# A nanobody against an ANTAR domain protein

The starting design is a nanobody that rests its CDR loops and part of its framework against the helices and an adjoining loop of an ANTAR domain-containing protein from Mycobacteriaceae. All structures and binding effects described here are computed, not measured.

Target sequence: ASAFSDLLSVLQSRGAIEQAKGALMGRVGCDAEQAWNILRRASQQFNVKLRELAVALIEHISGAPAEQPRTPARIAPDQPARTAARLLWSAMAESARPRGRSD

Starting nanobody: QVQLQESGGGLVQAGGSLRLSCAASGSISSEASMTWYRQAPGKQREWVATMMFGGLKFYASSVEGRFTLSRDNAKNTVYLQMNSLKPEDTAVYYCNLNNNGRNYWGQGTQVTVSS

In silico complex, binder last:
Amino acid sequence: ASAFSDLLSVLQSRGAIEQAKGALMGRVGCDAEQAWNILRRASQQFNVKLRELAVALIEHISGAPAEQPRTPARIAPDQPARTAARLLWSAMAESARPRGRSD
Amino acid sequence: QVQLQESGGGLVQAGGSLRLSCAASGSISSEASMTWYRQAPGKQREWVATMMFGGLKFYASSVEGRFTLSRDNAKNTVYLQMNSLKPEDTAVYYCNLNNNGRNYWGQGTQVTVSS
């Protein structure tokens, strides 16, 4: 692969990873360092590349294929990545209770 | 229907230890997970630690190294061993169970750490 293609892959990977971190921060109320550690440890435990897990997580949350640049570095997560994403998302409880109307 | 019971809270001096329990009743999925949260007066609820039913554990950075999750599958119970407690750990600790996509909350147990 060209040096340009490698750079595009890195930039795309950073986008999906940052989106997945943001989703976890909103889900559990953790900070970015904690979200990163959750993703990294899940990637290691499920033996799924971090970039693959991140894209799969975003697709699980949205219910649709992730929007990705038209670069050759597009990611199509396989079944192990999709399973890891589902299990991880299900395991993380929402941090806030549904808000009721205050009186 | 799943119900949760937290126990093990109390008053302890800084540097001390407590062990919290979260016991679930009812039918629990093999993919279920348990999460501890805590809330101090006047503060937002804070994530503490998560145990995925397969044994994978995650900890907030503020407690990693001091708090340890474990479980007893026969009793459907997850434990939070809290060592080297600090006054900043003072809060009501809540257990959450995610079971088949549904979230169940316990009533909370008070932990108070005096200096």

Numbering is sequential along each chain, with no antibody scheme. The binder's Trp47, Met52 and Phe58 cover a largely hydrophobic surface that includes the target's Val28, Ile38, Phe46, Leu87, Leu88 and Met92. Binder residues Ser33, Tyr37 and Asn98 hydrogen-bond to the target backbone at Ala91, Ala93 and Ser90, respectively.

## CDR1 and CDR2 against the helices

The first design combines A32G and L56H and is predicted to bind about as well as the start, so neither is kept. Binder position 32 has no steady contact either way. Leu56 lies against the target's Gln45, whereas histidine hydrogen-bonds to it and also reaches Phe46.

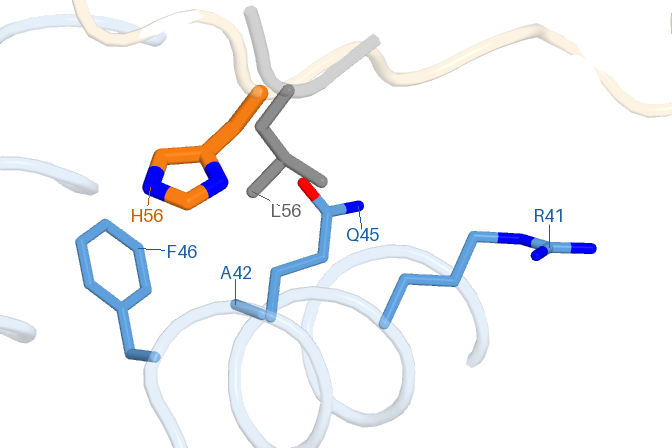
L56H beside target Arg41, Ala42, Gln45 and Phe46, with the old side chain gray, the new one orange and target residues blue. Each close-up shows one of several predicted models, with close polar atoms joined by dashes; the description keeps to bonds found in a majority of the models.

With E31Y, the calculation again shows no preference, and the start remains the best design so far. Tyrosine keeps the contact with the target's Leu87 but gives up the salt bridge to Arg86. New contacts elsewhere, including binder Phe53 against target Phe46, may compensate.

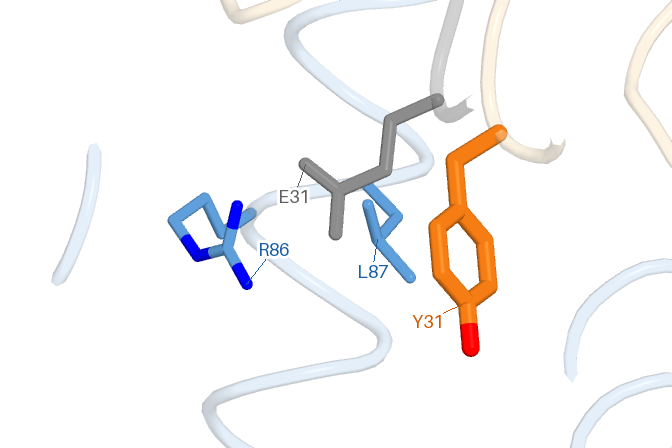
E31Y with target Arg86 and Leu87.

## CDR3 near the target's Ser90, CDR2 near its Gln45

N98R with G101D is predicted to bind better and becomes the best design so far. Arginine retains asparagine's hydrogen bond to the target's Ser90 backbone and adds contact with Ala93, despite approaching the similarly charged Arg27. Asp101 grazes Ser90, where glycine had no steady contact. This design cannot separate the two contributions.

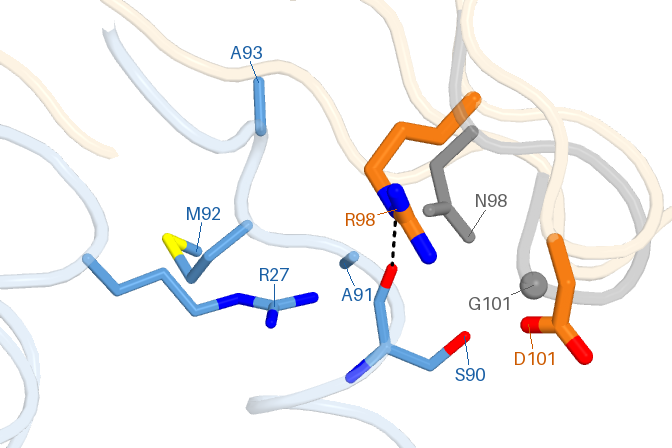
N98R and G101D with target Arg27 and Ser90 to Ala93.

L56H, now on its own, is favored by the calculation and carried forward. Like leucine here, histidine touches the target's Gln45 and Phe46, but its ring also hydrogen-bonds to Gln45, and the binder's Lys57 backbone gains a bond to that residue too. A polar ring seems to suit this half-polar site. Earlier, A32G may have masked the benefit, or the different CDR3 may have mattered.

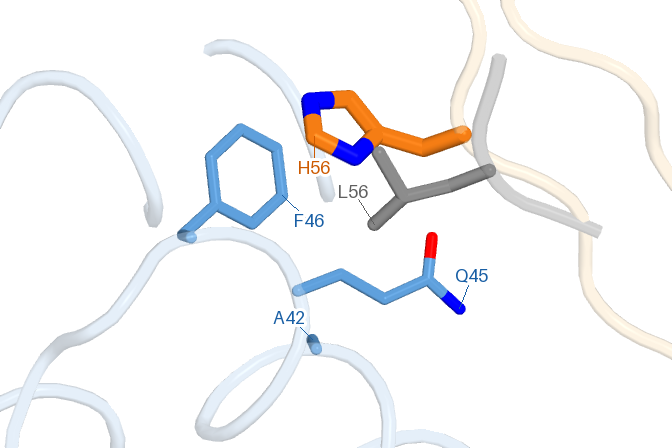
L56H with target Ala42, Gln45 and Phe46.

The design carrying R98I and D101S is predicted to bind worse than the best design so far and is set aside. Isoleucine contacts the target's Ala91 and Ala93, but its side chain cannot hydrogen-bond, and the bond to Ser90 disappears. Ser101 loses aspartate's light contact with Ser90. Either mutation could be responsible.

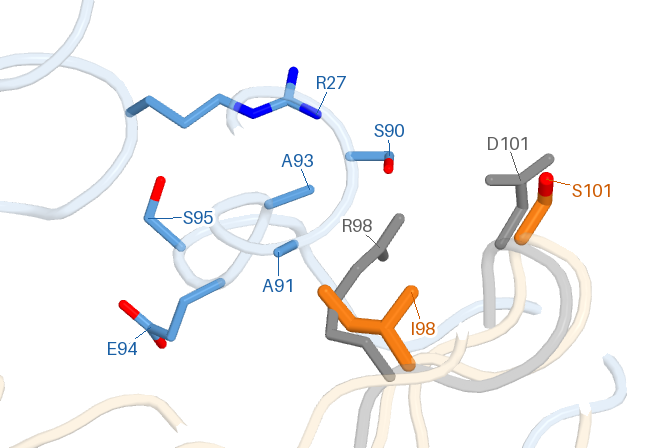
R98I and D101S with target Arg27, Ser90, Ala91 and Ala93 to Ser95.

N103F is strongly disfavored. Asparagine brushes the target's Ala93 and Glu94, while phenylalanine only skims Glu94 and Arg97. The binder also loses Tyr37's hydrogen bond to the target's Val28 backbone, so the ring may disturb the fit while finding little hydrophobic surface to cover.

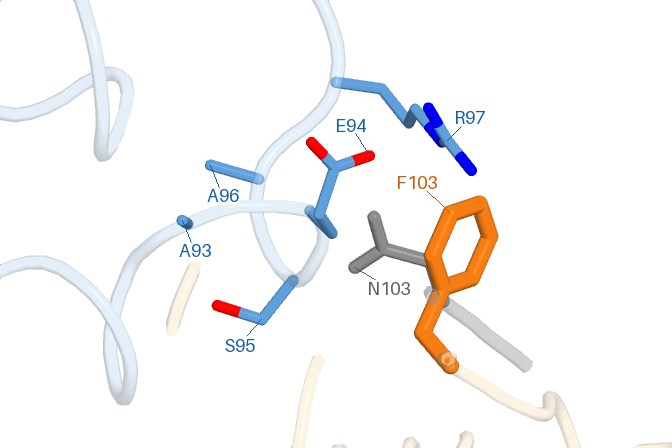
N103F with target Ala93 to Arg97.

For R98L, the prediction is much worse binding. Leucine still touches the target's Ser90 but loses the hydrogen bond there and the Ala93 contact, and binder Tyr37 loses its bond to target Val28. This single mutation suggests that arginine gives more than its closeness to the target's Arg27 costs.

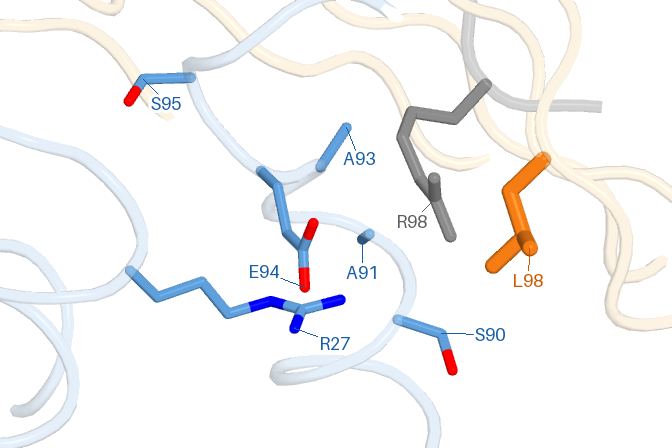
R98L with target Arg27, Ser90, Ala91 and Ala93 to Ser95.

The calculation disfavors R98T together with N103Q. Threonine is polar but short, and makes only glancing contacts with the target's Ser90, Ala91 and Ala93. Gln103 sits more firmly against Ala93 and Glu94 than asparagine does, yet the pair falls short, perhaps because the Ser90 hydrogen bond is gone.

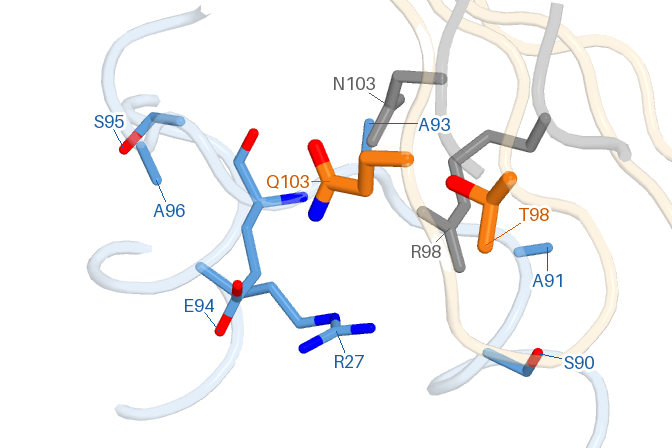
R98T and N103Q with target Arg27, Ser90, Ala91 and Ala93 to Ala96.

## The CDR2 face and the CDR3 flank

F58I is predicted to bind far worse. Phenylalanine spans the target's Ile38, Arg41, Ala42 and Leu88, whereas isoleucine reaches only Arg41. The salt bridge from binder Glu31 to target Arg86 also breaks. Hydrophobicity alone appears insufficient here without the breadth of the ring.

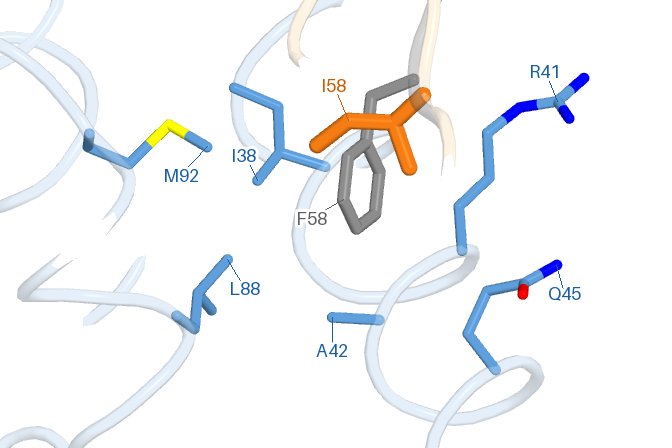
F58I with target Ile38, Arg41, Ala42, Gln45, Leu88 and Met92.

The calculation also comes down heavily against R102F. Neither side chain holds a steady contact with the target. Binder Trp47 loses target Gln34 and binder Tyr37 gains target Ser95, but these small changes do not explain so large an effect.

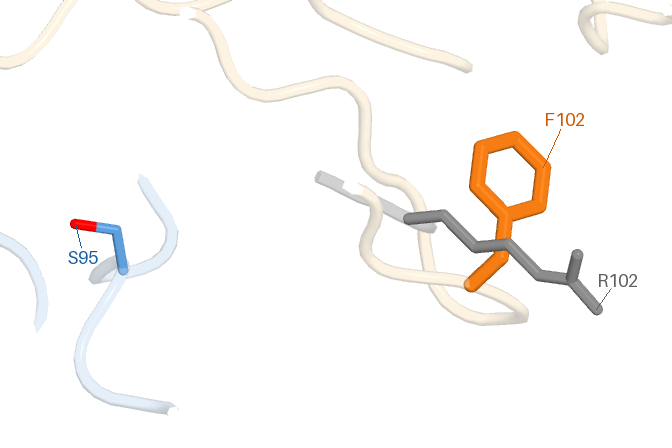
R102F with target Ser95.

Pairing Y59F with N103R gives a design predicted to bind much worse. Beforehand, Tyr59 lightly touches the target's Asn37, and Asn103 its Ala93 and Glu94. The new complex cannot be modelled with confidence, so neither mutation can be singled out.

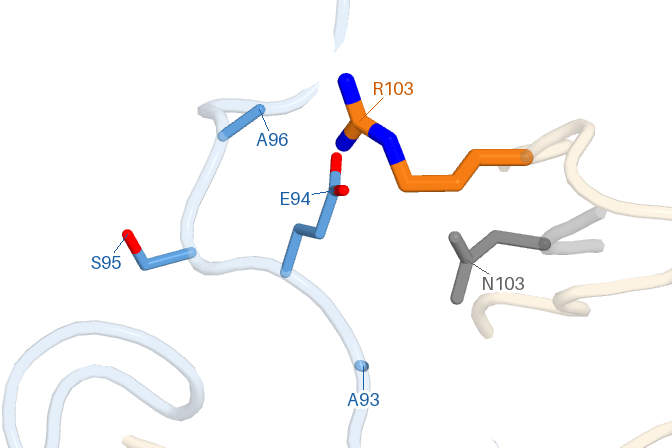
N103R with target Ala93 to Ala96.

R98V is disfavored by a wide margin. Valine keeps the contact with the target's Ala93 but loses the Ser90 hydrogen bond. All four replacements for Arg98 are shorter, uncharged and lack that bond, which suggests that reach and hydrogen bonding matter here.

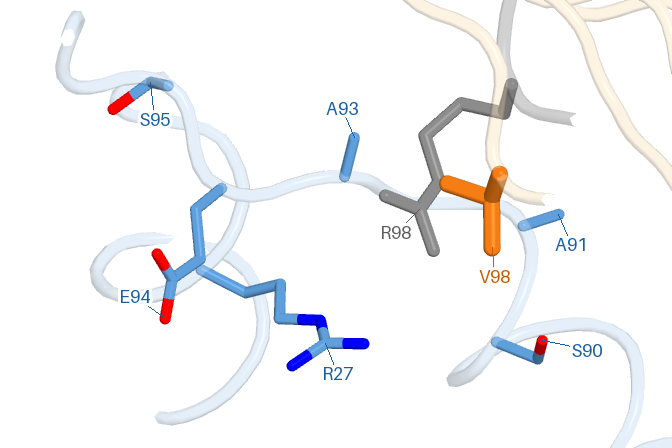
R98V with target Arg27, Ser90, Ala91 and Ala93 to Ser95.

With S33A and T50D, the design is predicted to bind far worse. Alanine lacks the hydroxyl with which serine can bond to the target's Ala91 backbone, and aspartate puts a charge where threonine meets Met92. Burying that charge could be costly, but the modelled placement is too uncertain to tell.

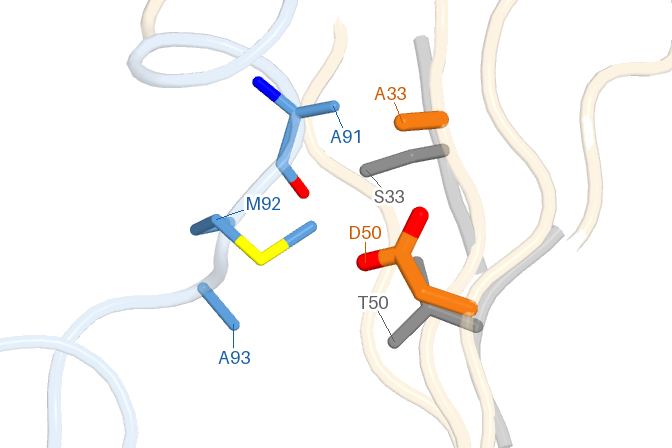
S33A and T50D with target Ala91, Met92 and Ala93.

## Around the target's Phe46 and Ala91

G54I is predicted to bind better and joins the best design so far. Glycine has no steady contact, while isoleucine rests against the target's Phe46, which binder Met52 and His56 also touch. Covering more of this ring is a plausible source of the gain, though the binder's framework also picks up contacts with the target's Ser95 and Arg97.

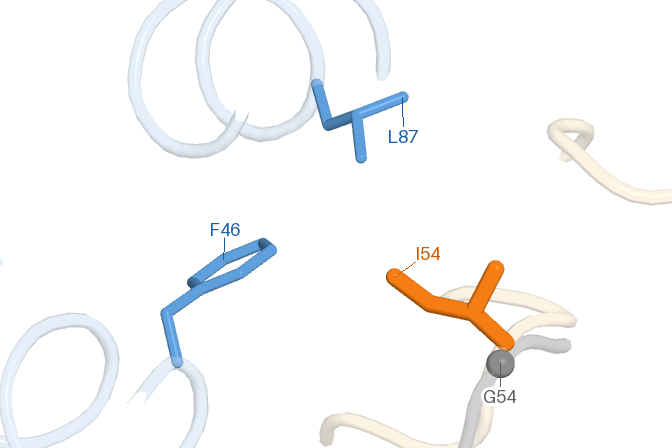
G54I with target Phe46 and Leu87.

The calculation favors S33G with N96H, and both are kept. Glycine gives up serine's hydrogen bond to the target's Ala91 and hardly touches it, while histidine contacts Ala93 as asparagine did. Binder Trp47, Met52 and Arg98 gain contacts with target Cys30, Leu88 and Ala91, respectively, although Tyr37 of the binder loses its bond to the Ala93 backbone. The surfaces may settle together better, but the credit cannot be divided.

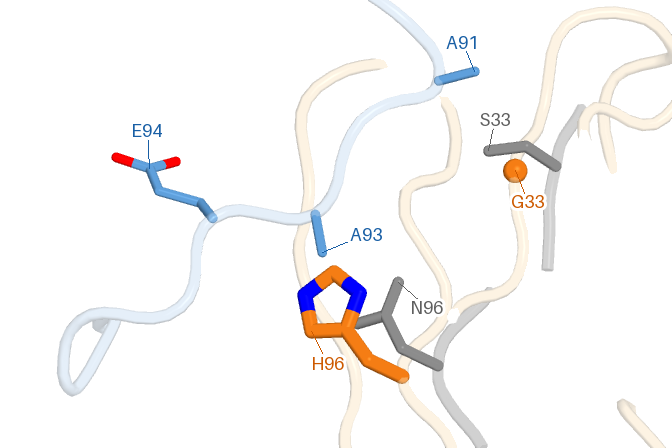
S33G and N96H with target Ala91, Ala93 and Glu94.

G33N is predicted to bind worse and is not kept. Asparagine makes fuller contact with the target's Ala91, but the nanobody shifts. Binder Tyr37 trades its hydrogen bond to target Val28 for one to Ala93, and binder Thr35 loses its Ala93 contact. With His96 present, there may be little room at position 33.

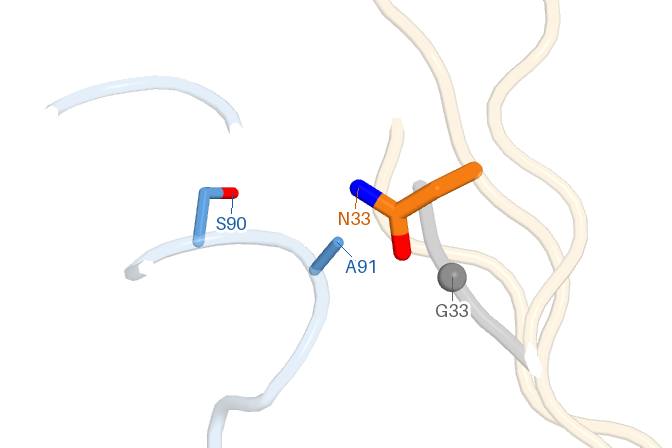
G33N with target Ser90 and Ala91.

## The whole interface

The best design overall carries S33G, G54I, L56H, N96H, N98R and G101D. It is predicted to bind far better than the start, with a confidently modelled interface.

Final nanobody: QVQLQESGGGLVQAGGSLRLSCAASGSISSEAGMTWYRQAPGKQREWVATMMFIGHKFYASSVEGRFTLSRDNAKNTVYLQMNSLKPEDTAVYYCHLRNNDRNYWGQGTQVTVSS

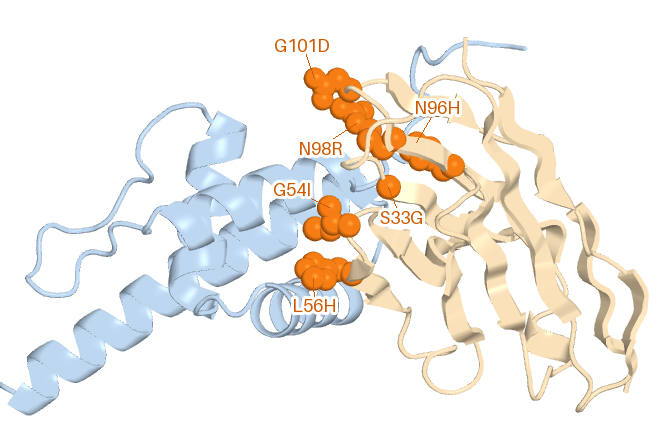
The final complex, with the target pale blue, the binder pale orange and side chains that differ from the start as orange spheres.

The predictions favor broad coverage of the target's hydrophobic helical surface. Binder Phe58 supplies a wide ring across Ile38, Arg41, Ala42, Leu88 and Met92, flanked by binder Trp47 and Met52, which were never varied. Near the target's Phe46 and Gln45, they favor a hydrophobic side chain at binder position 54 and a polar ring at 56.

Along the target's Ser90 to Glu94, the calculation prefers long, charged arginine at binder position 98. In the final model it contacts Ala91 and Met92 and forms a salt bridge with Glu94 in place of its earlier bond to Ser90. Binder Asn103 also hydrogen-bonds to Glu94, and Gly33 is favored alongside His96.

The predictions argue against shrinking binder Phe58, putting shorter aliphatic residues at 98, placing phenylalanine at 102 or 103, or enlarging Gly33 to asparagine. The pairs S33A with T50D and Y59F with N103R are also disfavored, though their individual effects remain unresolved.